# Nanobody substitutions against a HicB-like antitoxin

The target is a HicB-like antitoxin domain-containing protein from Bacillota.

Target sequence: MVVTYPAIFYKDKDSERFVVVFPDLDNGATQGDNETDAYSMAQDFIGTWLYEYYIDKKEFPKSSNIKDLKIEEDEYSDIKSSFKSLVGIDIDDYVKKMDKSIVKKTLTIPSYLNEMGLKTGLNFSKILQDGLKRELNID

Starting nanobody, numbered sequentially along the chain: EVQLVESGGGLVQAGGSLRLFCAASGFTVSDDIIAWLRQAPGKRREWVALITSDGRTFYADSVKDRFTISRDNAKNTVSLQMNSLKPEDTAIYFCARRVPFRGYLWGQGTQVTVSS

Computed backbone of the complex, before any changes:
Amino acid sequence: MVVTYPAIFYKDKDSERFVVVFPDLDNGATQGDNETDAYSMAQDFIGTWLYEYYIDKKEFPKSSNIKDLKIEEDEYSDIKSSFKSLVGIDIDDYVKKMDKSIVKKTLTIPSYLNEMGLKTGLNFSKILQDGLKRELNID
Amino acid sequence: EVQLVESGGGLVQAGGSLRLFCAASGFTVSDDIIAWLRQAPGKRREWVALITSDGRTFYADSVKDRFTISRDNAKNTVSLQMNSLKPEDTAIYFCARRVPFRGYLWGQGTQVTVSS
């Protein structure tokens, strides 16, 4: 499912950076090193913001009409090079990518279990994942 | 290793002021967006303020004109000046770094309690 939100891309006066602001996402912001990177970071921002809504099966924030966004002047932005754009992602694909991420955990176990597991070639990470899934009632 | 450590929380009277500090290690605060988020009891974590690499600041509507985020590049710290505090500002406050595909990475937080 593709979701879109209008955003304001503010060009930095002193670099190629852009700051991207989403009025519909509580005026949240992200940035990129250039125009292309800023668009990619904007897509990631939408996905990150909507992740909990998606998992909890909550209604997404409403998307405003892009014509109703106003570029505001400030001391950091080159307003002439700043613009409004729609930013869209496939939220299903974004969540799939998030669910494949791996984290490291530092844990302690009794020495004899560590030694026996290493000697027999056990995959400690696999065993931990299987145990957590069982305790959480997850496939 | 990237770490963010919050401090400066405490108990304050309504209408009072408090300044929070965020010490960063493992990265330079001016290279990334740094944000303050908060979580009140029984509520979702919500964003409060952020500062961009170029120093531009953004605020949630609920705190605009009362809170000020600033950065000290020499100390590699970000701070949040909170003025005109209200009981509804009571929360655990987190300093956070934006991370692609993970939202924010944050520490243990610092408690702010605003009494009537």

All structures and binding changes here are computed predictions, not lab measurements.

Design 1. Does Leu50→Val + Thr52→His, in the nanobody's CDR2, hurt binding? Prediction: yes, severely. In the starting design, Leu50 rests against target Ala29 and Thr52 against target Val19. The variant cannot be placed reliably on the target, so its new contacts are unknown. Histidine may be too bulky beside Val19, but its effect cannot be separated from that of the shorter side chain at 50. The starting sequence remains the working design.

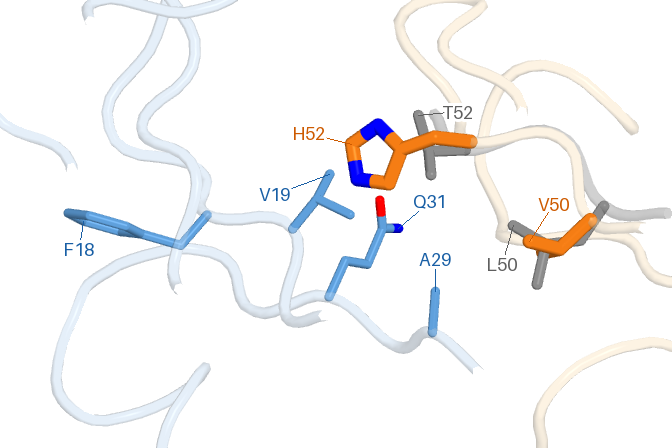
Leu50→Val + Thr52→His near target Val19, Ala29 and Gln31, with old side chains in gray, new ones in orange and target residues in blue. Each close-up shows one of several predicted models, with close polar atoms joined by dashes; the text follows the consensus of the predictions, so the two can differ.

Design 2. Is Thr52→Pro + Ser53→Arg a gain, a loss or a wash? Prediction: a loss. Next to Thr52 and its contact with target Val19, binder Ser53 touches target Arg17 and hydrogen-bonds to target Gln31 through both backbone and side chain. Again, no trustworthy arrangement of the complex emerges. Proline could distort the loop, or the new arginine could repel Arg17. Neither substitution is kept.

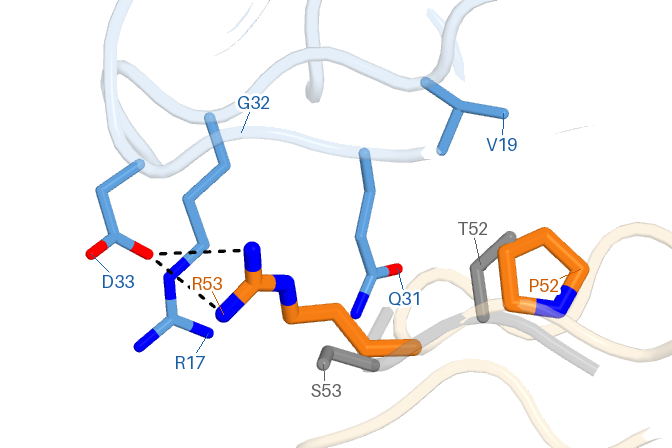
Thr52→Pro + Ser53→Arg near target Arg17, Val19 and Gln31.

Design 3. Does Thr52→Val improve affinity for the target? Prediction: yes, affinity improves. Valine has threonine's branched shape, with a methyl in place of the hydroxyl. It only grazes target Val19 and Gln31, so tighter packing at this position does not explain the gain. Elsewhere, binder Asp54 picks up a contact with target Tyr76 and binder Phe101 with target Met41, while binder Arg56 leaves target Tyr10. A small resettling of the interface may be responsible. Val52 joins the working design.

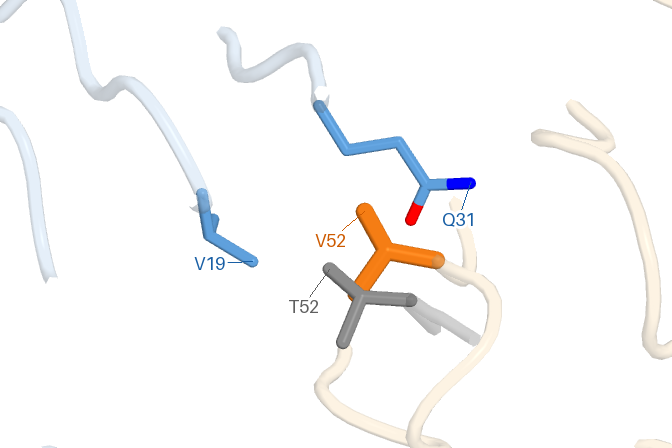
Thr52→Val beside target Val19 and Gln31.

Design 4. Is Phe58→Tyr worth pursuing for binding? Prediction: no, it binds worse. At this CDR2 position, either ring lies against target Val19, Val21 and Ala29. All three are nonpolar, so a plausible cost is bringing tyrosine's hydroxyl into a patch that offers it no hydrogen bond. Phe58 stays.

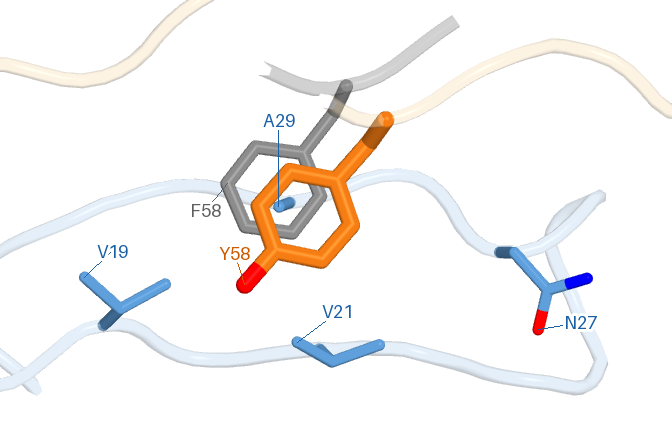
Phe58→Tyr with target Val19, Val21, Asn27 and Ala29.

Design 5. Does Arg56→Met + Phe101→Met gain or lose affinity? Prediction: it loses affinity. In CDR2, Arg56 forms a salt bridge with target Asp74 and a hydrogen bond with target Ser77. Met56 nestles into the same area but makes neither bond. In CDR3, Met101 keeps the backbone hydrogen bond to target Asp44 but trades phenylalanine's packing against target Met41 and Asp44 for Tyr94, Lys97 and Met98. The lost polar bonds are a reasonable suspect, though either substitution could be responsible. Both are dropped.

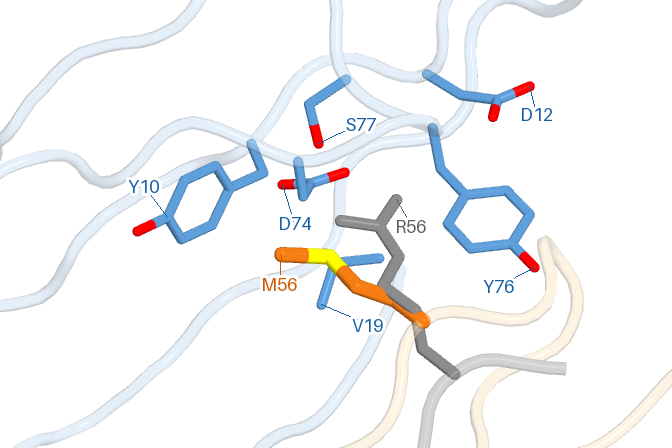
Arg56→Met among target Tyr10, Val19, Asp74, Tyr76 and Ser77.

Design 6. If we introduce Gly103→Glu, should we expect an improvement? Prediction: no, expect a decline. This CDR3 glycine brushes target Thr48 and Met98, whereas glutamate finds no lasting partner. Binder Arg102 now reaches Met98, but binder Phe101 loses its packing against target Met41 and Asp44. The loop may need glycine's small size or flexibility to seat that ring, and Gly103 is retained.

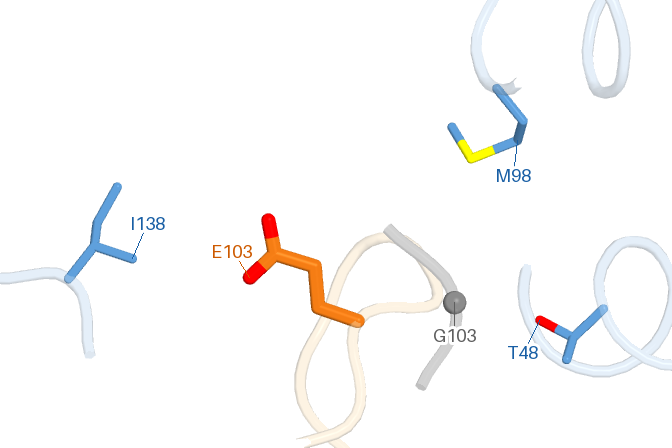
Gly103→Glu near target Thr48, Met98 and Ile138.

Design 7. Does Asp54→Thr hurt binding? Prediction: yes, by a wide margin. Asp54 in CDR2 touches target Tyr76 and sits near target Asp12, another negative charge. Threonine removes that repulsion and contacts Asp12, but gives up Tyr76, and the contacts of binder Ser53 and Arg56 shift. These changes do not clearly account for so large a drop. Perhaps a side chain that branches close to the backbone suits this part of the loop poorly. The working design is unchanged.

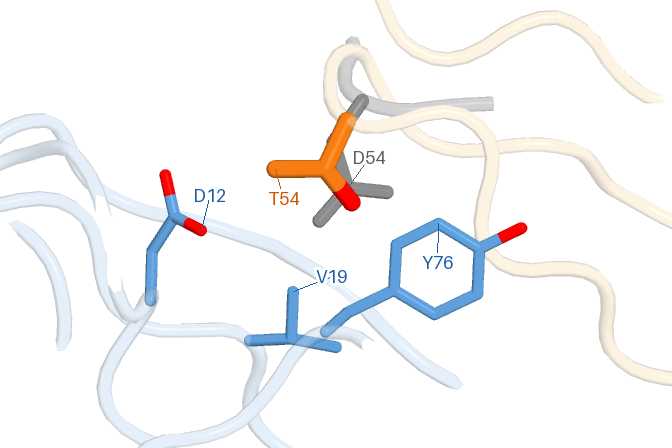
Asp54→Thr with target Asp12, Val19 and Tyr76.

Design 8. A quick check on Gly55→Ile + Leu105→Pro: gain, loss or wash? Prediction: a large loss. Gly55 in CDR2 only skims target Tyr76, while isoleucine presses against it. Binder Arg56 loses its own contact with that ring, and backbone hydrogen bonds to target Gln31 and Asp26 disappear, although a bond to target Arg17 forms. Position 105 in CDR3 has no stable target contact as either residue. Crowding in CDR2 or a proline-imposed bend in CDR3 could be the cause, and the pair is set aside.

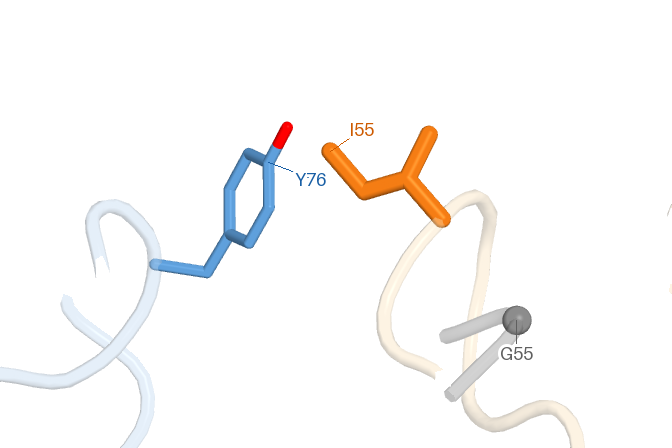
Gly55→Ile beside target Tyr76.

Design 9. Would Ser53→Thr + Asp54→Asn improve affinity? Prediction: yes, affinity rises. Thr53 keeps both hydrogen bonds to target Gln31 and adds packing against it. Asn54 lies against target Asp12 without the charge repulsion and, unlike Thr54 in design 7, holds on to target Tyr76. Nearby, binder Arg56 regains target Tyr10 but loses Val19 and its bond to Ser77. Removing the charge at 54 while preserving aspartate's shape may help, but neither substitution is tested alone. Both enter the working design.

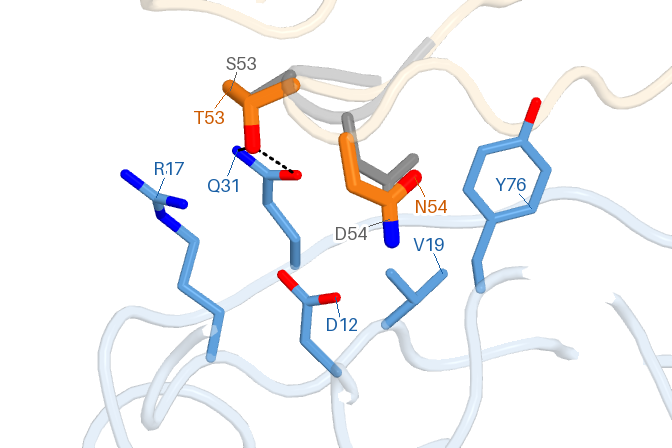
Ser53→Thr + Asp54→Asn with target Asp12, Arg17, Gln31 and Tyr76.

Design 10. Is the Leu50→Ala variant worth pursuing? Prediction: yes, it binds better. Alanine gives up leucine's contact with target Ala29, and binder Trp47 loses a hydrogen bond to target Asp26. In exchange, binder Tyr59 gains a backbone hydrogen bond to target Asn27, and binder Arg98 settles against target Phe45. The smaller side chain may let the surrounding surfaces fit together better. Design 1 also shortens this residue, but its accompanying histidine prevents a clean comparison. Ala50 is carried forward.

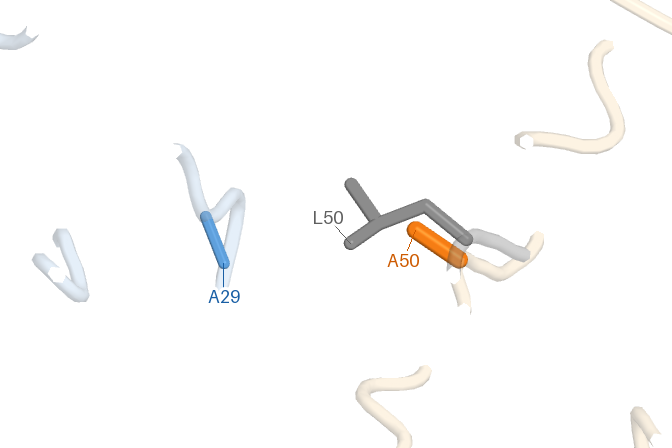
Leu50→Ala beside target Ala29.

Design 11. Does the Arg98→Ile variant gain or lose affinity? Prediction: it loses affinity. Arg98 in CDR3 forms a salt bridge with target Asp44, hydrogen-bonds to that residue's backbone and to target Thr48, and lies along target Phe45 and Thr48. Short, nonpolar isoleucine makes only glancing contact with target Ala29, Thr30 and Met41. Losing the polar network with nothing to replace it probably explains the decline. Arg98 stays.

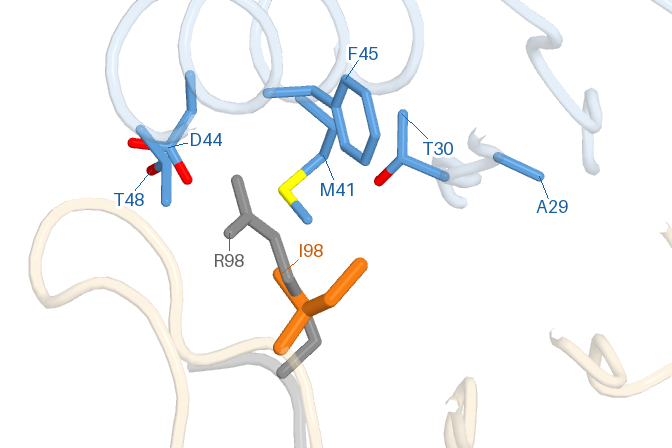
Arg98→Ile among target Ala29, Thr30, Met41, Asp44, Phe45 and Thr48.

Design 12. Should we expect Gly55→Leu to improve the binder? Prediction: no, expect a steep decline. Leucine turns glycine's faint touch on target Tyr76 into full contact, while framework Arg44 loses its contact with target Glu52. That alone hardly explains the size of the loss. Together with design 8, it suggests that the loop needs a backbone shape that glycine adopts easily, or has little room for bulk. Gly55 is kept.

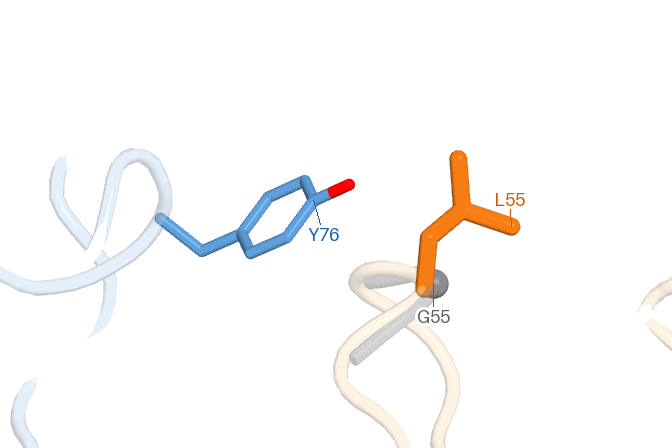
Gly55→Leu beside target Tyr76.

Design 13. Does Arg98→Gln hurt binding? Prediction: no, binding is essentially unchanged. Glutamine loses arginine's bonds to target Asp44 and Thr48, but stays against target Phe45 and hydrogen-bonds to target Thr30 and the backbone of Ala29. These new bonds, which isoleucine's side chain cannot make, appear to compensate, so the positive charge itself may be dispensable. With no clear gain, the working design keeps Arg98.

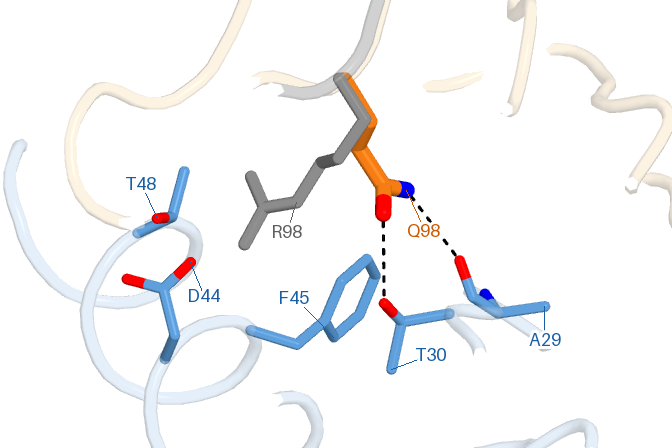
Arg98→Gln with target Ala29, Thr30, Asp44, Phe45 and Thr48.

Design 14. Is Tyr104→Phe a gain, a loss or a wash? Prediction: a loss. Tyr104 in CDR3 lightly touches target Phe45 and Thr48. Without the hydroxyl, the ring has no persistent target contact, and binder Arg98 loses its hydrogen bond to the backbone of target Asp44. Tyrosine may help hold the loop in position, and it remains in the working design.

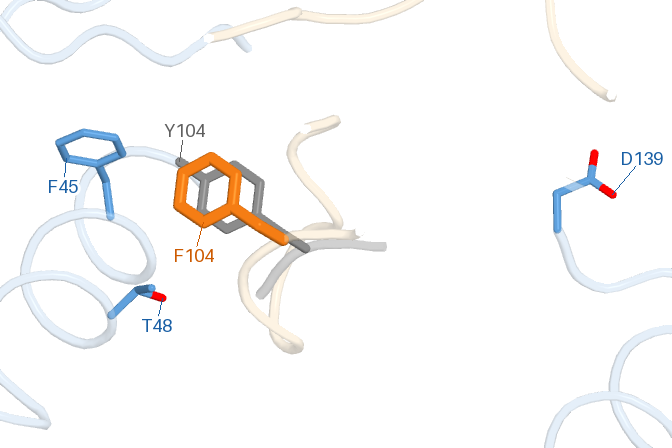
Tyr104→Phe near target Phe45, Thr48 and Asp139.

Design 15. Does Arg97→Tyr improve affinity for the target? Prediction: no, affinity holds about steady. Neither side chain at this CDR3 position engages the target consistently, which probably explains the tolerance. Contacts made by binder Thr53 and Arg98 shift, with little net effect. The substitution is not adopted.

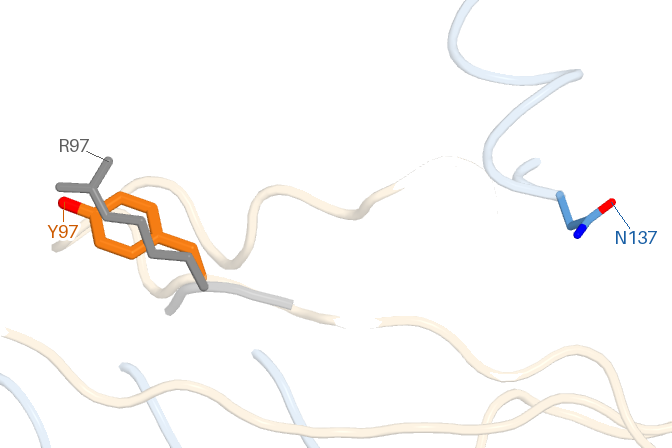
Arg97→Tyr with target Asn137.

The best overall is design 10, which carries Leu50→Ala + Thr52→Val + Ser53→Thr + Asp54→Asn. It is predicted to bind far better than the starting nanobody, and its interface is modelled with confidence.

Final sequence: EVQLVESGGGLVQAGGSLRLFCAASGFTVSDDIIAWLRQAPGKRREWVAAIVTNGRTFYADSVKDRFTISRDNAKNTVSLQMNSLKPEDTAIYFCARRVPFRGYLWGQGTQVTVSS

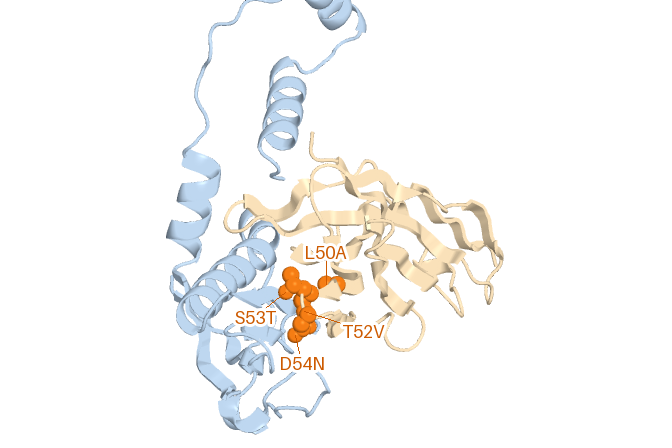
The final complex, with the target in pale blue, the binder in pale orange and the side chains that differ from the start as orange spheres.

For this target, the predictions favor modest side chains early in the binder's CDR2: small alanine at 50, nonpolar valine at 52, and threonine with neutral asparagine at 53 and 54, hydrogen-bonding to target Arg17, Gln31 and Asp12. Further along, they favor glycine at 55, arginine at 56 facing target Asp74, and phenylalanine at 58 over the target's nonpolar Val19, Val21 and Ala29.

In CDR3, they favor a long, hydrogen-bonding side chain at 98, either arginine or glutamine, alongside Gly103 and Tyr104, with Pro100 and Phe101 covering target Met41. The modelled interface also draws on untested binder positions, including Ile33 against target Thr30 and Gln31, Arg44 paired with target Asp56, and Trp47 against target Phe45 and Trp49.

The predictions argue most strongly against bulk at binder position 55 and threonine at 54. They also disfavor a hydroxyl on the ring at 58, isoleucine at 98, glutamate at 103 and removal of the hydroxyl at 104. Histidine or proline at 52 and methionine at 56 or 101 deserve caution, though each is seen only in a paired substitution.